# Designing a nanobody against a Verrucomicrobiales endonuclease

The target is an endonuclease from Verrucomicrobiales, possibly a single domain of it: MLTPTDIAEYGERHVEKWLIEHGYRCYHHKQLHGSKDLEARSDENNLLIHVSASLEPRHAPDLTQTDHDSVCARAMMLGFDPWMAQVQVDRHGDLFGEIEWKKLK

The starting nanobody, numbered sequentially rather than by an antibody scheme: QVQLVESGGGLVQAGGSLRLSCTASGRTSNVFSVAWFRQAPGKEREFLATVQLGSGYTYYMDSVKGRFTISRDKGKNTVYLQMDSLKPEDTAVYYCTALDTGEYYIAYWGQGTQVTVSS

Modelled complex:
Amino acid sequence: MLTPTDIAEYGERHVEKWLIEHGYRCYHHKQLHGSKDLEARSDENNLLIHVSASLEPRHAPDLTQTDHDSVCARAMMLGFDPWMAQVQVDRHGDLFGEIEWKKLK
Amino acid sequence: QVQLVESGGGLVQAGGSLRLSCTASGRTSNVFSVAWFRQAPGKEREFLATVQLGSGYTYYMDSVKGRFTISRDKGKNTVYLQMDSLKPEDTAVYYCTALDTGEYYIAYWGQGTQVTVSS
């Protein structure tokens, strides 16, 4: 049985794999309060990505306004484009459907 | 550990100008960038502008672009926010934030300084 932590980690791995396959180098940002963002760098652009993951069939949650503003501020301070990746996994941690990408403003 | 102290807030008439200062102390060697935020009563904290300390690049939100200028004084570990053409809507507590990008990405916050713009 997947825990919430397992679901989050699988979601992050799927997003990281997608980014690497699309030409990005990825780095995890460690933060004191549990949230982890992915930094994705390429020759064309740099992204700061918040990953939201859920067990199918539940849709991955949207960011709260507070978390949205925090991700966007960090992105602006770093000079990166802020994004959210919403990911569903099955009971084995495999990707269910496609990753949903949302540019944050 | 980084400590930030904002200063320069106060009461000013609409159309006036004010310069805020943010002075950093402590272990500042990994501070990558400094930003200004504000928070008006009953509203969420709003990002305004940032400067990257190494490159000097700046970014401004549209709401303040052209009116506010962020700058730094390398010799004093100080970042400034010059606020011109102030409006009553700019009334808020203004905070500076430093982003440390060492082993952990850590944002440090000052205590804030009140800016009040009267009609």
């Amino acid at each position: 049985m997947l825990t919430p932590t397992d679901i989050a980690e699988y979601g992050e791995r799927h997003v990281e794999k997608w980014l690497i396959e699309h030409g990005y180098r990825c780095y995890h940002h460690k933060q004191l309060h549990g949230s982890k963002d992915l930094e994705a760098r390429s020759d064309e652009n740099n992204l700061l990505i918040h990953v939201s993951a859920s067990l199918e069939p539940r849709h991955a949650p949207d960011l709260t306004q507070t978390d949205h503003d925090s991700v966007c501020a960090r992105a602006m301070m770093l000079g990166f484009d802020p994004w959210m990746a919403q990911v569903q996994v099955d009971r084995h941690g495999d990707l269910f459907g496609e990753i949903e990408w949302k540019k944050l403003k | 550990q980084v400590q930030l102290v904002e200063s320069g807030g106060g009461l000013v008439q609409a159309g006036g100008s004010l310069r805020l200062s943010c002075t950093a102390s402590g272990r500042t060697s990994n501070v990558f960038s400094v930003a200004w935020f504000r928070q008006a009563p009953g509203k969420e904290r709003e990002f305004l502008a940032t400067v990257q300390l190494g490159s000097g690049y700046t970014y401004y939100m549209d709401s303040v672009k052209g009116r506010f200028t962020i700058s730094r004084d390398k010799g004093k570990n100080t970042v400034y926010l010059q606020m011109d053409s102030l409006k009553p809507e700019d009334t808020a507590v203004y905070y500076c934030t430093a982003l440390d990008t060492g082993e952990y990405y850590i944002a440090y916050w000052g205590q804030g300084t009140q800016v009040t713009v009267s009609s």

All structures here are computer models, and every effect on binding is predicted from them rather than measured.

## The CDR loops and the target's helix

What happens when the binder's Phe32, in CDR1, changes to Leu?

Result: The change is predicted to weaken binding greatly. Phe32 rests against Leu78 at the end of a target helix, whereas the Leu version cannot be placed on the target with confidence. Both side chains are hydrophobic, so the ring's reach or flat shape may be what matters. The starting sequence remains the working design.

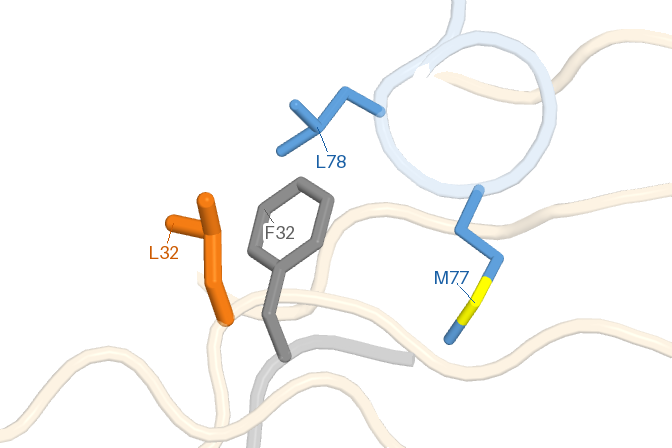
Phe32 to Leu near the target's Met77 and Leu78, with the old side chain gray, the new one orange and target residues blue. The close-ups each come from a single predicted structure, whose polar contacts are dashed; only those that persist from model to model count as bonds in the text.

What comes of changing Tyr59 to Met in CDR2, together with Glu103 to Ile and Ala107 to Val in CDR3?

Result: The modelled interaction gets stronger, and this becomes the working design. Met59 lies against the target's Met76, as Tyr59 did. Positions 103 and 107 had no lasting contact, but Ile103 now grazes the target's Lys30 and Val107 meets its Met77, while the binder's Ser33 stops packing there. Extra nonpolar contact plausibly helps, though no single change can take the credit.

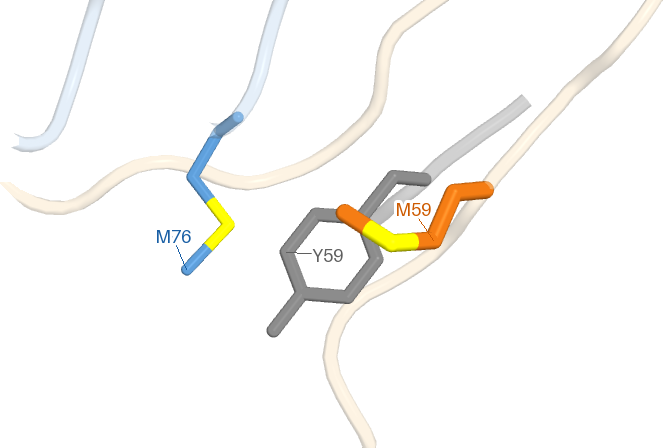
Tyr59 to Met beside the target's Met76.

How does CDR3 respond to Thr101 to Leu, Tyr104 to Glu and Ile106 to Met?

Result: The modelled interface deteriorates sharply, and the changes are dropped. In the working design, Thr101 only brushes the target's Leu78, Tyr104 lies along its strand residues Lys30, Gln31 and Leu32, and Ile106 also meets Leu32. The new design has no reliable placement. Swapping a broad ring for a short, charged side chain is a possible cause, but the three effects cannot be separated.

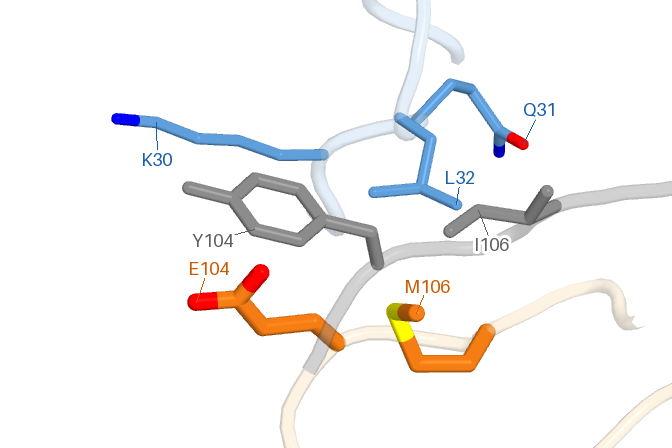
Tyr104 to Glu and Ile106 to Met near the target's Lys30, Gln31 and Leu32.

What if Ser33 in CDR1 becomes Ala?

Result: This is predicted to improve binding, and Ala33 joins the working design. Ser33 made a hydrogen bond to the backbone of the target's Met77. Ala33 packs against that residue instead, and the binder's Gln52 now bonds to its backbone, so the hydroxyl appears dispensable. In the framework, Arg45 gains a salt bridge to the target's Asp69, and Glu44 no longer sits close to that like charge. These indirect gains may contribute too.

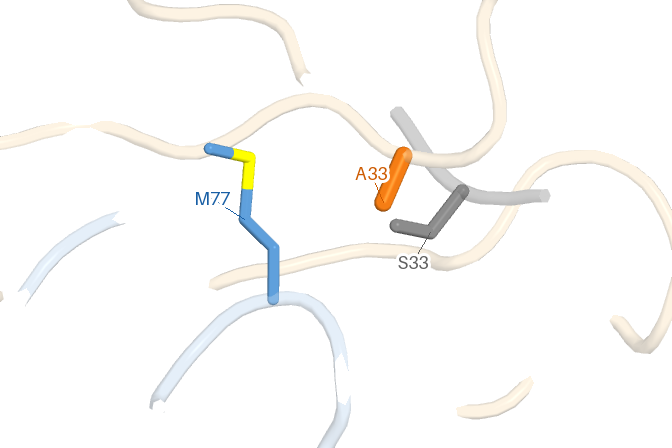
Ser33 to Ala beside the target's Met77.

What is the effect of Thr50 to Trp in CDR2?

Result: It is predicted to be strongly deleterious, so Thr50 stays. Trp keeps Thr's contact with the target's Met77 and adds a hydrogen bond to the backbone of Met76. However, the binder's Gln52 loses its bond to Met77, Thr97 loses contact with the same residue, and Trp109 leaves the target's Ala73. The large ring probably keeps its neighbors from settling onto the helix.

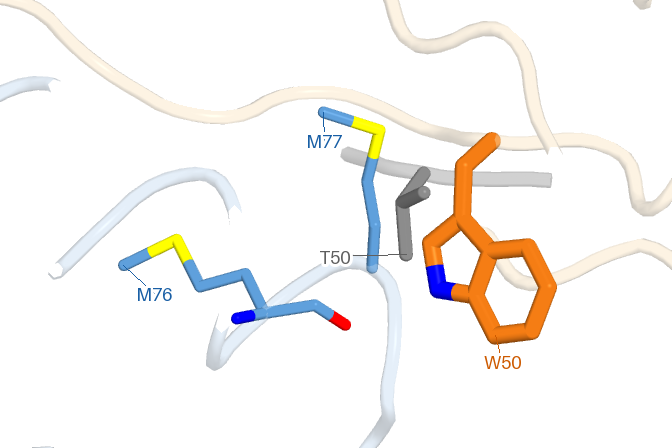
Thr50 to Trp next to the target's Met76 and Met77.

## Between the target's strand and helix

How does the design fare with Tyr105 to Asp in CDR3?

Result: The change is predicted to be roughly neutral and is not carried forward. Tyr105 touches the target's His29 and Leu78, and its backbone forms a hydrogen bond with that of Lys30. Asp gives these up for packing and a salt bridge with the target's Arg74, while the binder's Val107 loses contact with Met77. The charge pair seems to offset the losses and little more.

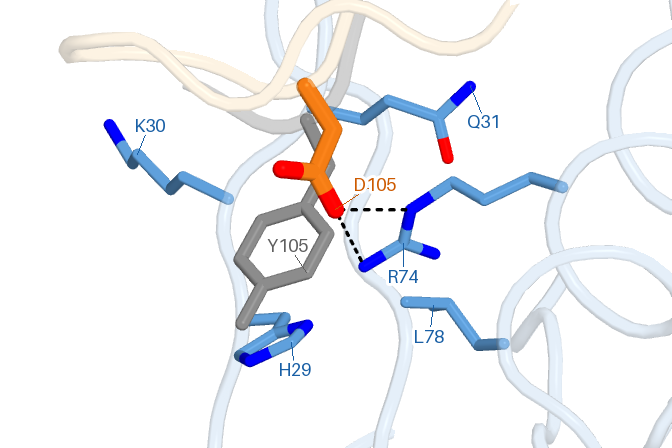
Tyr105 to Asp among the target's His29, Lys30, Gln31, Arg74 and Leu78.

What do Leu99 to Trp, Tyr104 to Phe and Ile106 to Leu do together in CDR3?

Result: The modelled interaction gets much weaker, and none is kept. Leu99 normally nestles against the target's Arg74, Met77 and Leu78, with Tyr104 and Ile106 on the target's strand. With these changes, no trustworthy binding arrangement emerges. Trp is by far the biggest departure in size and may crowd the helix, but this design does not isolate it.

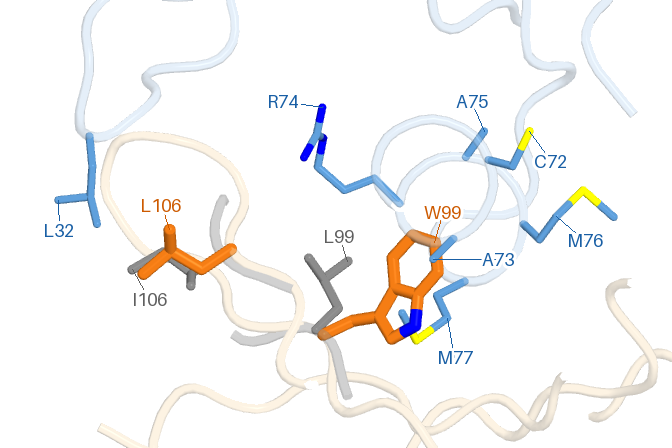
Leu99 to Trp and Ile106 to Leu, overlaid on the earlier design's pose, near the target's Leu32 and the stretch from Cys72 to Met77.

What follows from Phe32 to Met, Val34 to Leu and Ala35 to Tyr in CDR1?

Result: Together they are predicted to impair binding severely, and they are discarded. Beforehand, Phe32 contacts the target's Leu78, Val34 just reaches Met77, and Ala35 sits against Met77. Afterwards, the nanobody's position is too uncertain to assign contacts. Tyr may not fit where a methyl group did, and the design also removes the Phe32 ring, whose loss was already costly alone.

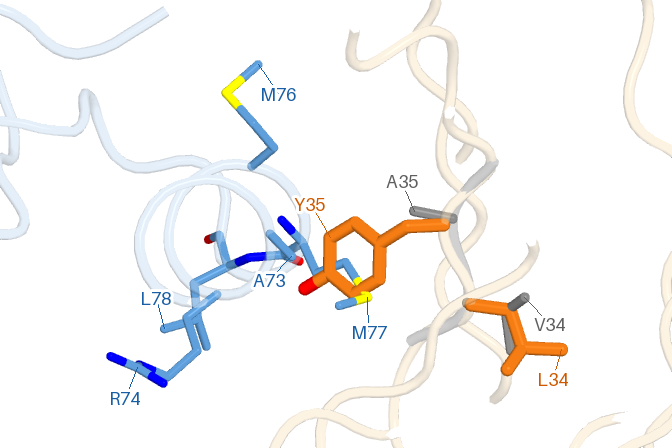
Ala35 to Tyr and Val34 to Leu, superimposed on the earlier design's pose, with the target's Ala73, Arg74, Met76, Met77 and Leu78.

What happens if Tyr104 alone changes to Leu?

Result: The modelled interface deteriorates, so Tyr104 is retained. Leu still reaches the target's Lys30 and Leu32 but misses Gln31, and the binder's Thr97 comes away from the target's Met77. The longer, flatter Tyr probably covers this stretch of strand better.

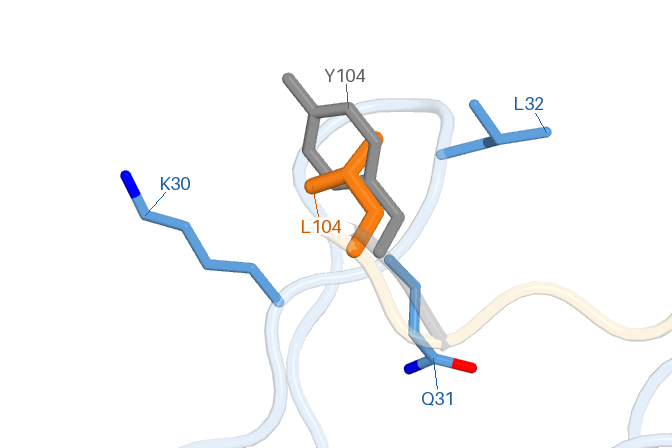
Tyr104 to Leu along the target's Lys30, Gln31 and Leu32.

And if Leu99 in CDR3 becomes Gly?

Result: Predicted binding weakens dramatically, and Leu99 stays. Where Leu touched the target's Arg74, Met77 and Leu78, Gly hardly reaches Met77. The binder's Phe32 picks up contact with Met77, but Thr50 loses it, and both Tyr104's packing and Tyr105's backbone bond with the target's Lys30 disappear. Leu99 appears to fill a space on the helix while steadying CDR3 against the strand.

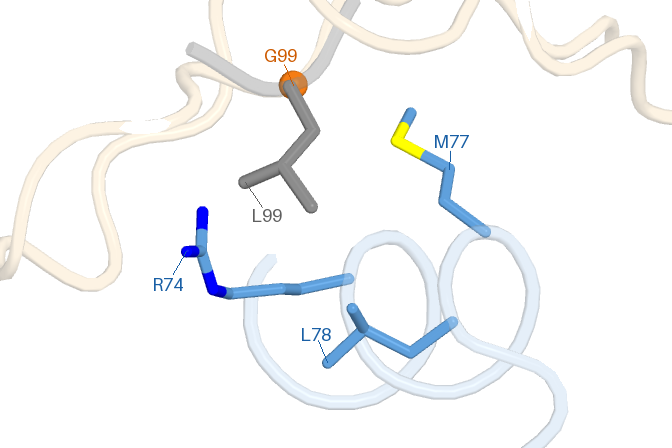
Leu99 to Gly facing the target's Arg74, Met77 and Leu78.

## The rim of the interface and the helix face

What does Gly56 to Thr in CDR2 do?

Result: It is predicted to strengthen binding, and Thr56 enters the working design. Neither Gly nor Thr holds a contact with the target, so direct contacts do not explain the gain. The neighboring Tyr57, however, now rests on the target's Gly79, in the loop just past the helix. Thr restricts a backbone more than Gly does and may help position that ring.

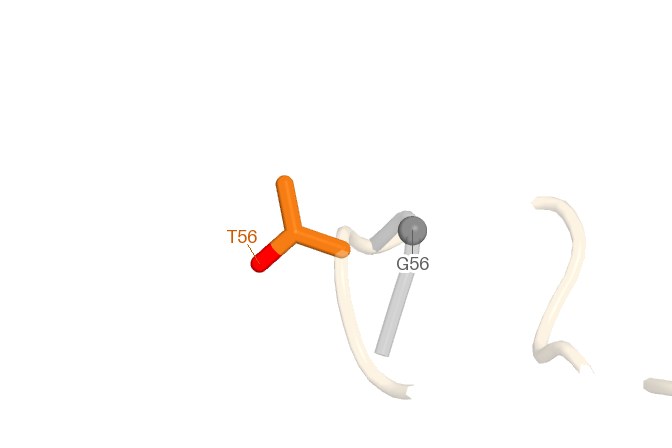
Gly56 to Thr, with no target residue close enough to be drawn.

How does Val107 to Asp in CDR3 turn out?

Result: The modelled interaction gets weaker, and Val107 is kept. Val packs against the target's Arg74 and Met77, but Asp makes no stable contact, even with the oppositely charged Arg74. The nanobody shifts: Phe47 gains contact with the target's Ala73, and Tyr57 bonds to the backbone of Met76. Meanwhile, the binder's Arg45 loses its salt bridge, Thr97 leaves the target's Met77, and Tyr105 leaves His29. A carboxylate seems ill suited to this largely nonpolar spot.

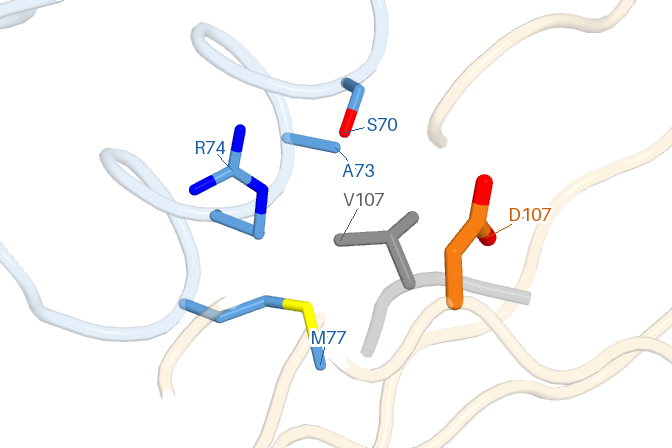
Val107 to Asp near the target's Ser70, Ala73, Arg74 and Met77.

What about Ile106 to Gln, next door in CDR3?

Result: The modelled interaction is essentially unchanged, and the working design keeps Ile106. By this stage Ile only skims the target's Leu32, and Gln does the same, although the binder's Val107 loses contact with Met77. With so little contact at stake, position 106 appears to tolerate a polar side chain.

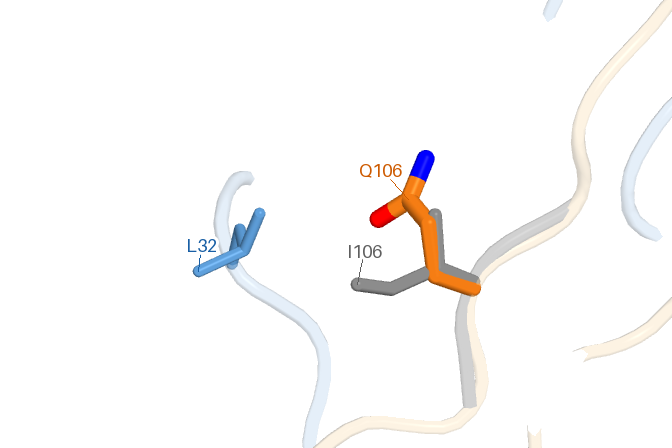
Ile106 to Gln beside the target's Leu32.

What happens with Phe32 to Arg, Tyr57 to Trp and Leu99 to Gly, one in each CDR?

Result: The combination is predicted to be highly deleterious and is set aside. The original side chains contact the end of the target's helix and the adjoining loop: Phe32 at Leu78, Tyr57 at Gly79, and Leu99 at Arg74, Met77 and Leu78. The altered nanobody cannot be positioned reliably. Gly99 was very damaging alone and could account for this, so little can be concluded about Arg32 or Trp57.

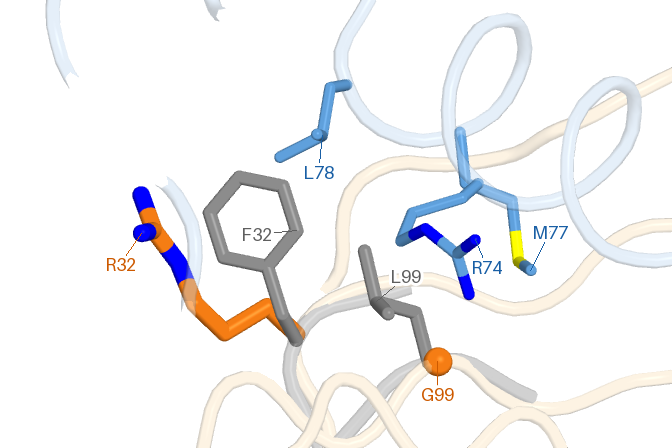
Leu99 to Gly and Phe32 to Arg, overlaid on the earlier design's pose, near the target's Arg74, Met77 and Leu78.

What is the effect of Thr50 to Met in CDR2?

Result: This change is predicted to impair binding and is not adopted. Like Thr, Met touches the target's Met77, but the binder's Val107 loses that contact and Tyr57 lifts off the target's Gly79. As with Trp, a larger residue here seems to disturb its neighbors, which suggests that space is limited.

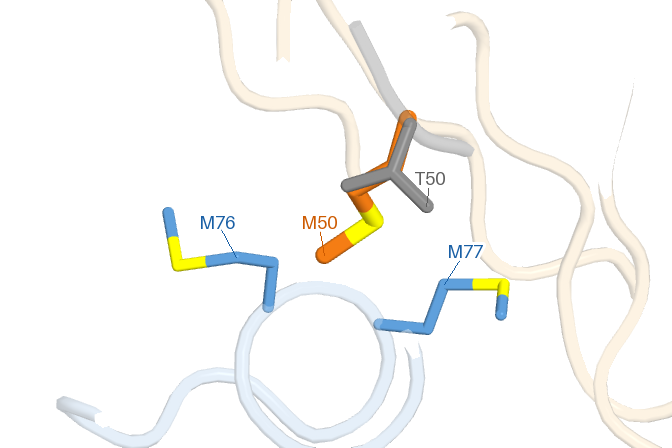
Thr50 to Met next to the target's Met76 and Met77.

What if Val107 in CDR3 becomes Phe?

Result: The modelled interface deteriorates, so Val107 remains. Phe keeps the contacts with the target's Arg74 and Met77 and adds Ala73, while the binder's Tyr57 bonds to the backbone of Met76. The framework suffers, though: Arg45 loses its salt bridge with the target's Asp69, Glu44 comes close to that like charge, and Trp109 loses both its packing on Asp69 and its hydrogen bond to Ser70. The ring may wedge the framework away from its preferred position.

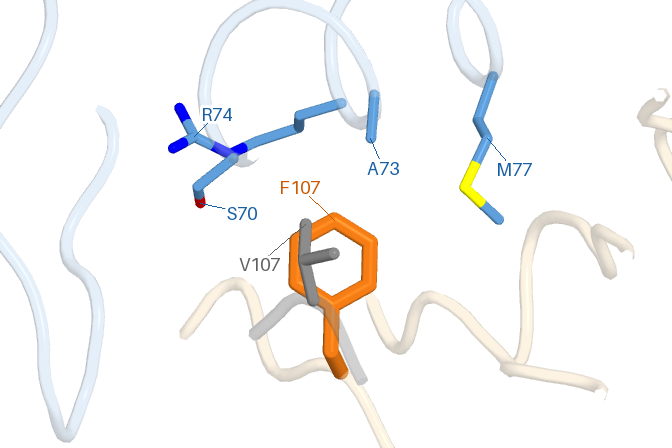
Val107 to Phe near the target's Ser70, Ala73, Arg74 and Met77.

## The whole interface

The best design carries Ser33 to Ala, Gly56 to Thr, Tyr59 to Met, Glu103 to Ile and Ala107 to Val. It is predicted to bind far more strongly than the starting nanobody, though its interface is modelled with only moderate confidence.

Its sequence is: QVQLVESGGGLVQAGGSLRLSCTASGRTSNVFAVAWFRQAPGKEREFLATVQLGSTYTMYMDSVKGRFTISRDKGKNTVYLQMDSLKPEDTAVYYCTALDTGIYYIVYWGQGTQVTVSS

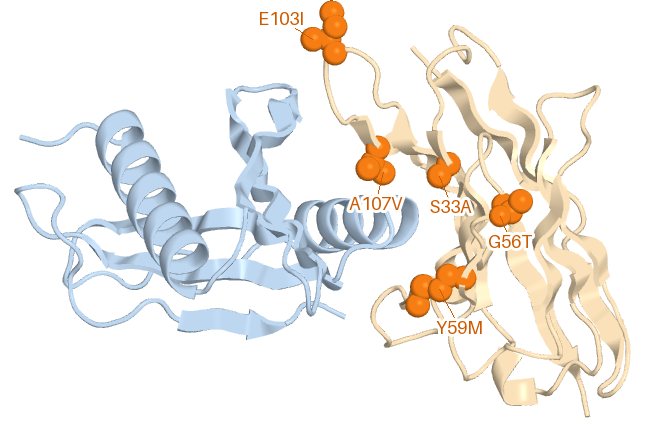
The whole complex, with the target pale blue, the binder pale orange and side chains that differ from the start as orange spheres.

The predictions favor a binder that fits closely around the target's Met77. The binder's Ala33, Ala35, Thr50, Thr97, Leu99 and Val107 surround it with small or medium side chains, and Gln52 bonds to its backbone. Position 50 does best with compact Thr, position 99 with Leu, and position 107 with a modest nonpolar residue such as Val.

Around that center, the models favor aromatic rings at binder positions 32, against the target's Leu78, and 104, along its Lys30 to Leu32. The binder's Phe47 and Met59 cover the target's Met76, and Tyr57 reaches Gly79, apparently helped by Thr56. In the framework, Arg45 pairs with the target's Asp69, Trp109 bonds to Ser70, and Phe37 meets Ala73. There is some freedom in CDR3, where Asp105 or Gln106 makes little predicted difference.

The changes to avoid, according to these predictions, are added bulk at 50 or 107, a negative charge at 107, removal of the side chain at 99, and Leu in place of the ring at 32 or 104. A new contact is unlikely to help if it displaces those around it.